Shaping a helical minibinder against a flavobacterial YceI-like protein

The starting design is a 67-residue minibinder whose three helices gather around exposed loops of its target, a lipid/polyisoprenoid-binding YceI-like domain-containing protein from Flavobacteriia. All structures and binding effects described here are computed, not measured.

Target sequence: MLQLFNSVKGFMLLLFLVTTSLSFAQKTFQLDAKPQLKISGTSSLHDWDMVSEIATGKLDATFEGNKITAIKSLVVEMPAESIKSGKNGMDKNAYKALKTNQFKTVKFDLKSASKNADGTWNFTGTFAIAGVTKSVTLKIKETAVSGQSVFEGTYAFKLTDYDITPPTALMGTVKTGNDVKISFTVKFK

Starting binder: DDDDDEEIEDFLELMQDEAAMIPPENEALYRLFQRYIEKYSAAKARGDKGLMRAIMRAFARELRKLL

Co-folded model of the target and the binder:
Amino acid sequence: MLQLFNSVKGFMLLLFLVTTSLSFAQKTFQLDAKPQLKISGTSSLHDWDMVSEIATGKLDATFEGNKITAIKSLVVEMPAESIKSGKNGMDKNAYKALKTNQFKTVKFDLKSASKNADGTWNFTGTFAIAGVTKSVTLKIKETAVSGQSVFEGTYAFKLTDYDITPPTALMGTVKTGNDVKISFTVKFK
Amino acid sequence: DDDDDEEIEDFLELMQDEAAMIPPENEALYRLFQRYIEKYSAAKARGDKGLMRAIMRAFARELRKLL
Repeated sequence: MLQLFNSVKGFMLLLFLVTTSLSFAQKTFQLDAKPQLKISGTSSLHDWDMVSEIATGKLDATFEGNKITAIKSLVVEMPAESIKSGKNGMDKNAYKALKTNQFKTVKFDLKSASKNADGTWNFTGTFAIAGVTKSVTLKIKETAVSGQSVFEGTYAFKLTDYDITPPTALMGTVKTGNDVKISFTVKFK
Repeated sequence: DDDDDEEIEDFLELMQDEAAMIPPENEALYRLFQRYIEKYSAAKARGDKGLMRAIMRAFARELRKLL
């Protein structure tokens, strides 16, 4: 009976040693050039959008094979004046409303990430714009393209929640709607 | 006083920028913008800042009727 237990223990130890060879890798990535960030909204006259393709960022994540299993940190930072509509007057009004002479950047700083059952993520972190920082939770779609992690998502918010007065134009006749949405695609390499 | 001159200059550009984004089915808005862009441009070519400001106020009154 003792020799049979010793043989079983030897097999269990060998099986345990085989399972300990599974590898997890921590990797650090930089935000790829030309992220796709679009801010959209309404006004009393028309709908509008503005685009930025300039941001920096860093991702520290743990992988099992090619899949992210944990995210230790993620930061994305964008110059506030990289946001463009293609119309100088609209851009000037946006920068005045965002107080870009004082607050030069828009930043997201991840605090925690959890993976959902459907394969998406909840990113909880801080979003900072126009001198106001708020905790937000974003639903993020992750894909892998050519071995790079791609994150897509949206963030809808009210300008007044960030102490941004919705800009006006043309003697106050054109009034920007208070609700805006950021749509983004960012790739880490 | 340079800021006042820039506000007057910016008004024409803003009218032109906004006019370019008017939905094509809204002919009343399009015609209002074209008429006042012409009036304002003429006043600006004369350097008539008093008339430019009067045109800005009239435009705002008419635009509010359509919005």

One target loop presents Leu170, Met171 and Thr173. The binder meets it with Phe11, Leu14 and Met15 from helix 1, Phe33 from helix 2, and Met56, Phe59, Ala60, Leu63 and Arg64 from helix 3. A second target loop places Leu45 against the binder's Leu29, Phe33 and terminal Leu67. Helix 1 also makes polar contacts, from Asp10, Asp17 and Glu18 to the target's Lys92, Gly89 backbone and His46, respectively.

Each candidate adds binder mutations to the parent sequence, the best design so far, and is compared with it.

What happens with F11Y and D17S, both in helix 1? Prediction: The candidate is a poorer predicted binder. Ser17 keeps the aspartate's contacts with the target's Lys87 and Gly89 backbone. Tyr11 retains target Leu170 but loses Met171, while the binder's Leu14 and Phe59 slip off Leu170. The added hydroxyl may suit this greasy patch badly, though either mutation could be responsible.

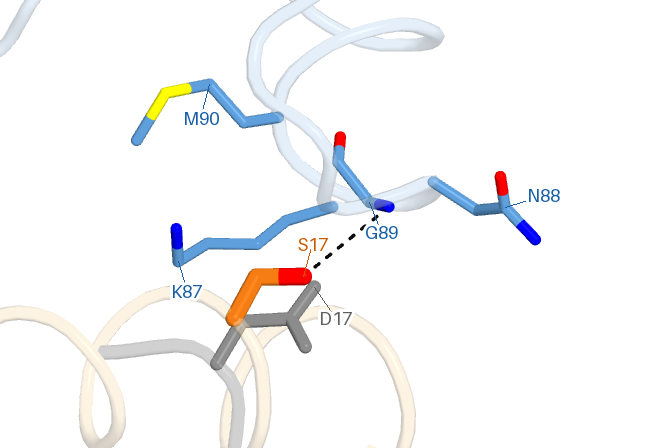
D17S near target Lys87, Gly89 and Met90, with the old side chain gray, the new one orange and target residues blue. In every panel, a dashed line is a polar contact in that particular model; the discussion ignores those that don't recur across predictions.

How do F33M in helix 2 and F59L in helix 3 fare? Prediction: They come out behind. Phe33 spans the target's Leu45 and Leu170, whereas Met33 reaches only Leu170, and Leu59 loses the old ring's hold on that residue. The binder's Ile22 and Leu63 pick up contacts with these leucines, but apparently cannot replace the broad aromatic surfaces.

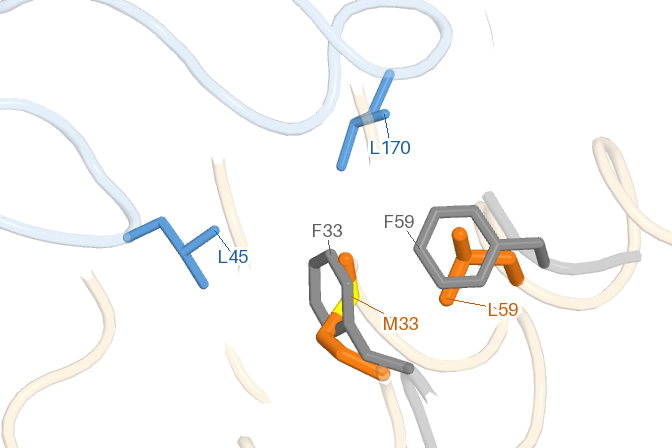
F33M and F59L beside target Leu45 and Leu170.

What about larger side chains in helix 1, with L14F and A20V? Prediction: The pair is predicted to be harmful. Phe14 trades the leucine's contacts with target Gly89 and Leu170 for Ala169, and the binder's Asp17 loses its hydrogen bond to Gly89. Position 20 only grazes target Lys87 either way, so the likelier cause is a ring that nudges helix 1 out of place.

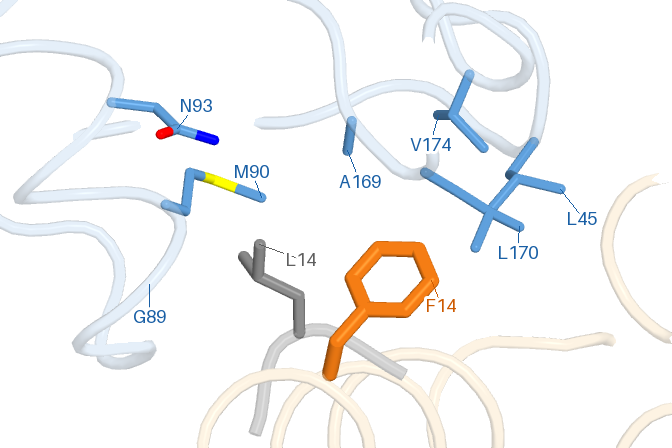
L14F among target residues including Gly89, Ala169 and Leu170.

What follows from replacing acids in helix 1 with D3R and E18H? Prediction: This is a better predicted binder, and it becomes the parent sequence. His18 keeps the hydrogen bond to target His46 and the contacts with Leu45 and Leu170, giving up Val174 while adding packing against His46, Met90 and Ala169. The binder's Met21 also reaches target Trp48, and Ile22 reaches Leu45.

Histidine can hydrogen bond without bringing a full charge among hydrophobic neighbours, which may explain the gain. Position 3 shows no lasting contact in this comparison, but its share is not separated out.

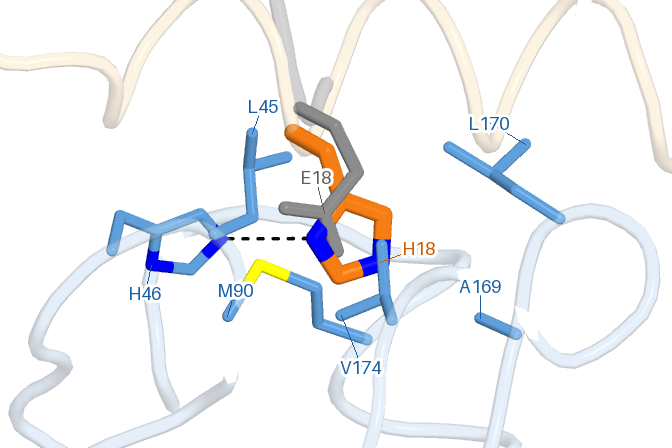
E18H surrounded by target Leu45, His46, Met90, Ala169, Leu170 and Val174.

How does the binder take L14W in helix 1 with R57Y in helix 3? Prediction: It falls far behind. Trp14 leaves target Gly89 and spreads across Leu45, Ala169, Leu170 and Val174, while Tyr57 meets Met171, which the arginine only brushed. Yet the binder's Phe11 loses Met171, Met15 loses Leu170 and Asp17 loses its Gly89 hydrogen bond. The same losses accompany Phe14, suggesting that a large ring here displaces its neighbours.

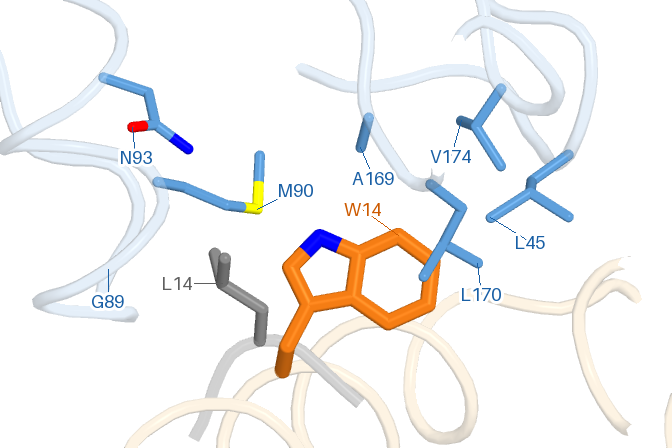
L14W with target residues including Leu45, Gly89, Leu170 and Val174.

What do the polar substitutions D10E and L14N do in helix 1? Prediction: They are predicted to be harmless, with no clear gain, and the parent sequence stays. Glu10 loses the aspartate's salt bridge to target Lys92, and Asn14 only skims Gly89 and Leu170. These contacts seem dispensable, so position 14 may care more about size than hydrophobicity.

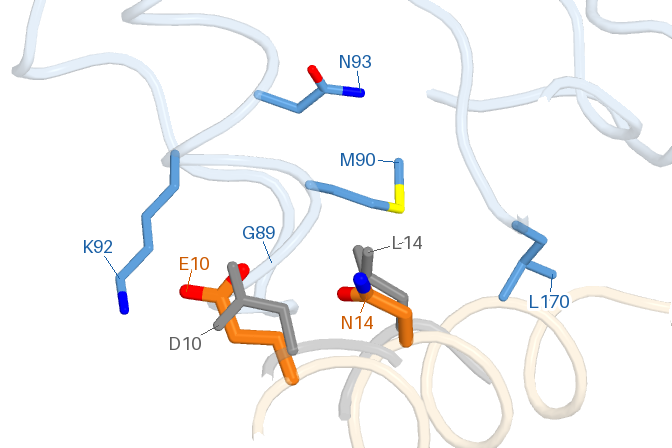
L14N and D10E near target Gly89, Lys92 and Leu170.

What comes of M15F in helix 1 and L67A at the C-terminus? Prediction: The result is a far poorer predicted binder. Phe15 touches target Leu170 as the methionine does, but Ala67 loses the leucine's contacts with Ser44, Leu45 and Thr173. The binder's His18 and Ile22 also leave Leu45. Alanine is probably too short to span the target loops, although Phe15 may contribute.

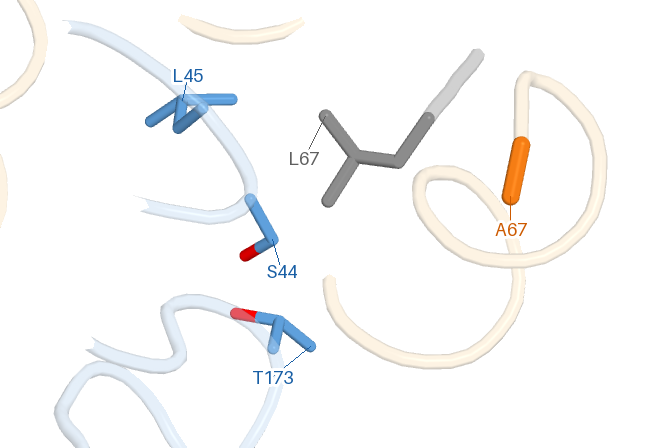
L67A facing target Ser44, Leu45 and Thr173.

And F11H in helix 1 together with L67M at the C-terminus? Prediction: This candidate comes out far behind. The smaller, more polar His11 hardly meets target Leu170 and Met171, both of which Phe11 rests against. Met67 keeps Ser44 and Leu45 but loses Thr173. A new salt bridge from the binder's Glu13 to target Lys92 seems a poor exchange for that packing.

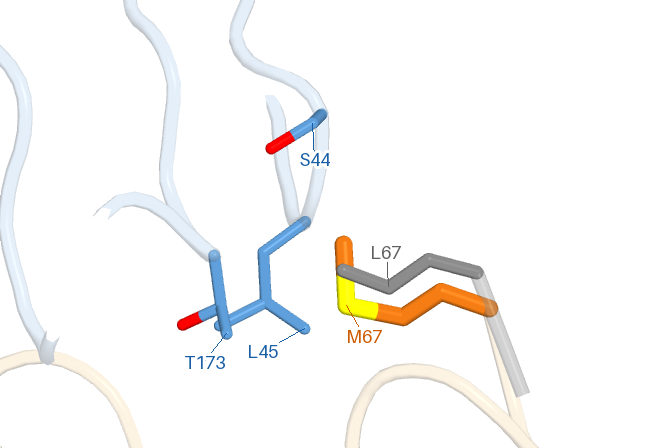
L67M alongside target Ser44, Leu45 and Thr173.

Where do M56W in helix 3 and the terminal L67V leave the design? Prediction: Together they are predicted to be very harmful. Trp56 preserves the contact with target Met171, but the shorter Val67 only grazes Ser44, Leu45 and Thr173. The binder's Leu14 and Met15 also lose Leu170. Lost reach at the terminus, crowding by tryptophan or both could be at work.

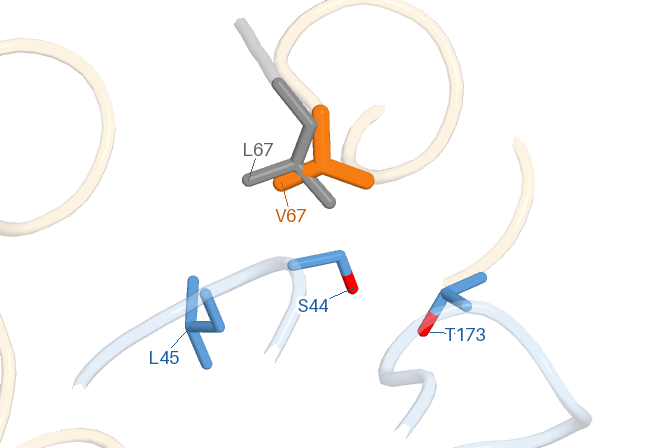
L67V next to target Ser44, Leu45 and Thr173.

What is the effect of F33W in helix 2 with L67H at the terminus? Prediction: The parent sequence stays far ahead. Trp33 still meets target Leu45 and Leu170, whereas His67 leaves Leu45 and Thr173 and just brushes Ser44. Every replacement of Leu67 so far thins its contacts and accompanies a large drop. That points to the leucine, though each comes with another mutation.

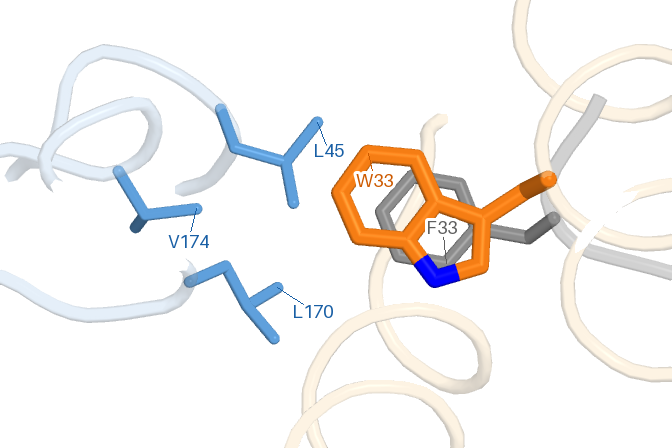
F33W near target Leu45, Leu170 and Val174.

How do M21F in helix 1 and R57K in helix 3 compare? Prediction: They come out about level and are not kept. Phe21 retains the methionine's contacts with target His46 and Met90 and swaps Trp48 for Lys87, so this site appears to have room for a ring. Lys57, like arginine, scarcely reaches target Met171.

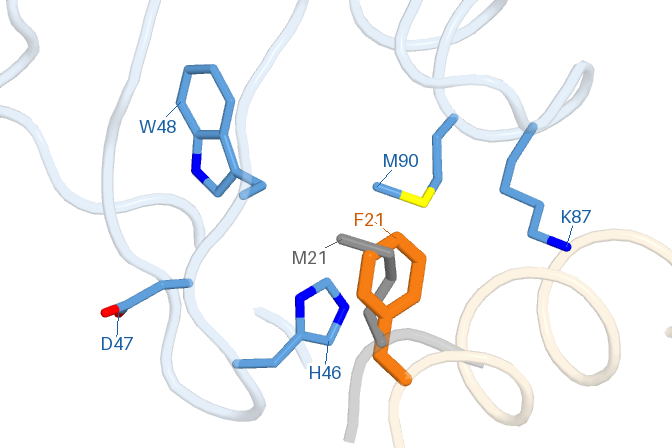
M21F among target His46, Asp47, Trp48, Lys87 and Met90.

What about E7D in helix 1 and F59W in helix 3? Prediction: The candidate is a much poorer predicted binder. Asp7 loses only a glancing contact with target Met171, and Trp59 keeps Leu170 while adding Thr173. Elsewhere, the binder's Phe11 loses Met171 and Asp17 loses its packing and backbone hydrogen bond with Met90. The larger ring may distort the helical bundle, though the shortened acid cannot be excluded.

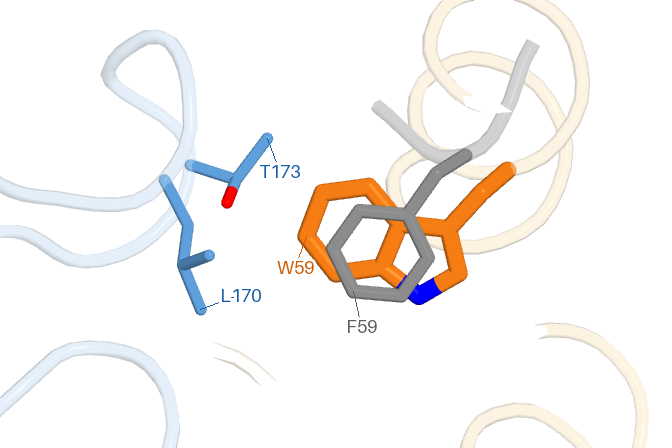
F59W beside target Leu170 and Thr173.

What happens in the loop after helix 1 with I22V and P23K? Prediction: The pair is predicted to be neutral, so the parent sequence stands. Val22 keeps target Leu45 and adds His46, while Lys23 drops the proline's faint touch on His46. The binder's His18 loses packing with His46 and Met21 loses Trp48, so these shifts may roughly cancel.

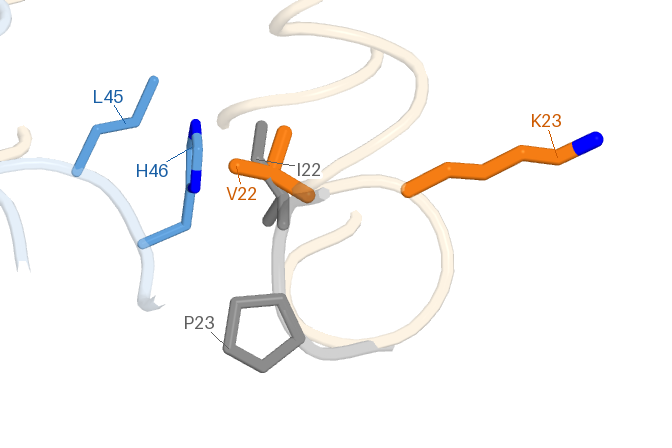
I22V and P23K near target Leu45 and His46.

How do D4E near the N-terminus and N26K in the loop before helix 2 fare? Prediction: They come out ahead and are carried into the parent sequence. The longer Glu4 reaches target Met171, which Asp4 does not, although the binder's His18 loses Leu45. Position 26 has no persistent target contact before or after. Extra cover for Met171 may help, but the contacts cannot reveal any role for Lys26.

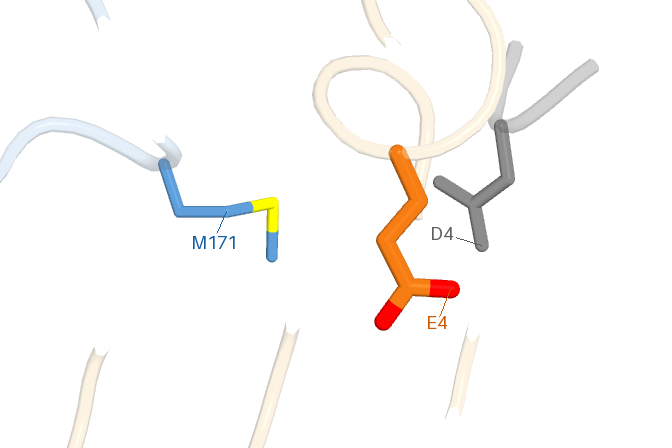
D4E next to target Met171.

What does the reversal R3D do, paired with I22L in the loop? Prediction: The candidate is about as good a predicted binder and is not adopted. In the current parent sequence, Arg3 lies against target Met171 and Gly172 and hydrogen bonds to the Met171 backbone; Asp3 does neither. Leu22 keeps target Leu45, and the binder's His18 regains it. Either the arginine adds little or the other shifts offset its loss.

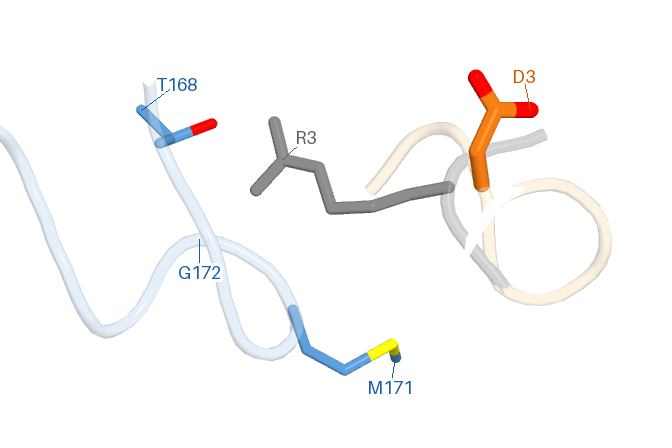
R3D near target Thr168, Met171 and Gly172.

The best design carries D3R, D4E, E18H and N26K. It is a far better predicted binder than the start, with a confidently modelled interface in which the binder's Glu7 also hydrogen bonds to the backbone of target Leu170 and Met171.

Final binder: DDREDEEIEDFLELMQDHAAMIPPEKEALYRLFQRYIEKYSAAKARGDKGLMRAIMRAFARELRKLL

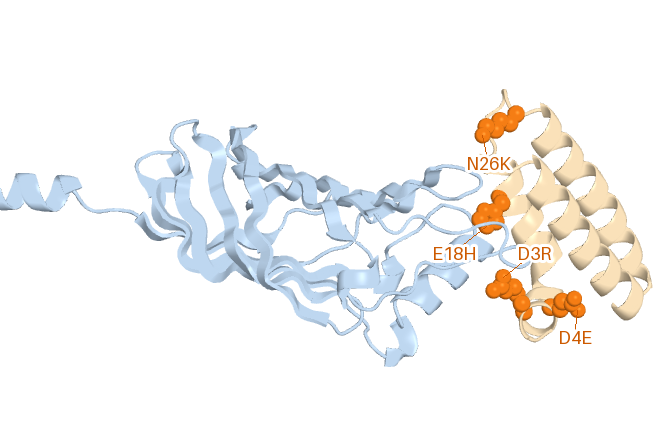
The final complex, with the target pale blue, the binder pale orange and side chains that differ from the start as orange spheres.

For this target, the predictions favor a snug hydrophobic cradle around Leu45, Leu170 and Met171. On the binder, that means phenylalanine at 11, 33 and 59, and leucine at 67 to link target Leu45 with Thr173. They also favor histidine at 18, which combines packing with a hydrogen bond to target His46, and glutamate at 4 within reach of Met171. Because the mutations come in pairs, each preference is an inference.

Binder positions 21 and 22 accept other hydrophobic side chains, 14 tolerates asparagine, and the salt bridge to target Lys92 looks optional. The predictions argue against large rings at 14, more polar rings at 11, and shorter or polar residues at 67. They also give no support to tryptophan at 33, 56 or 59, even where it keeps every contact of the residue it replaces.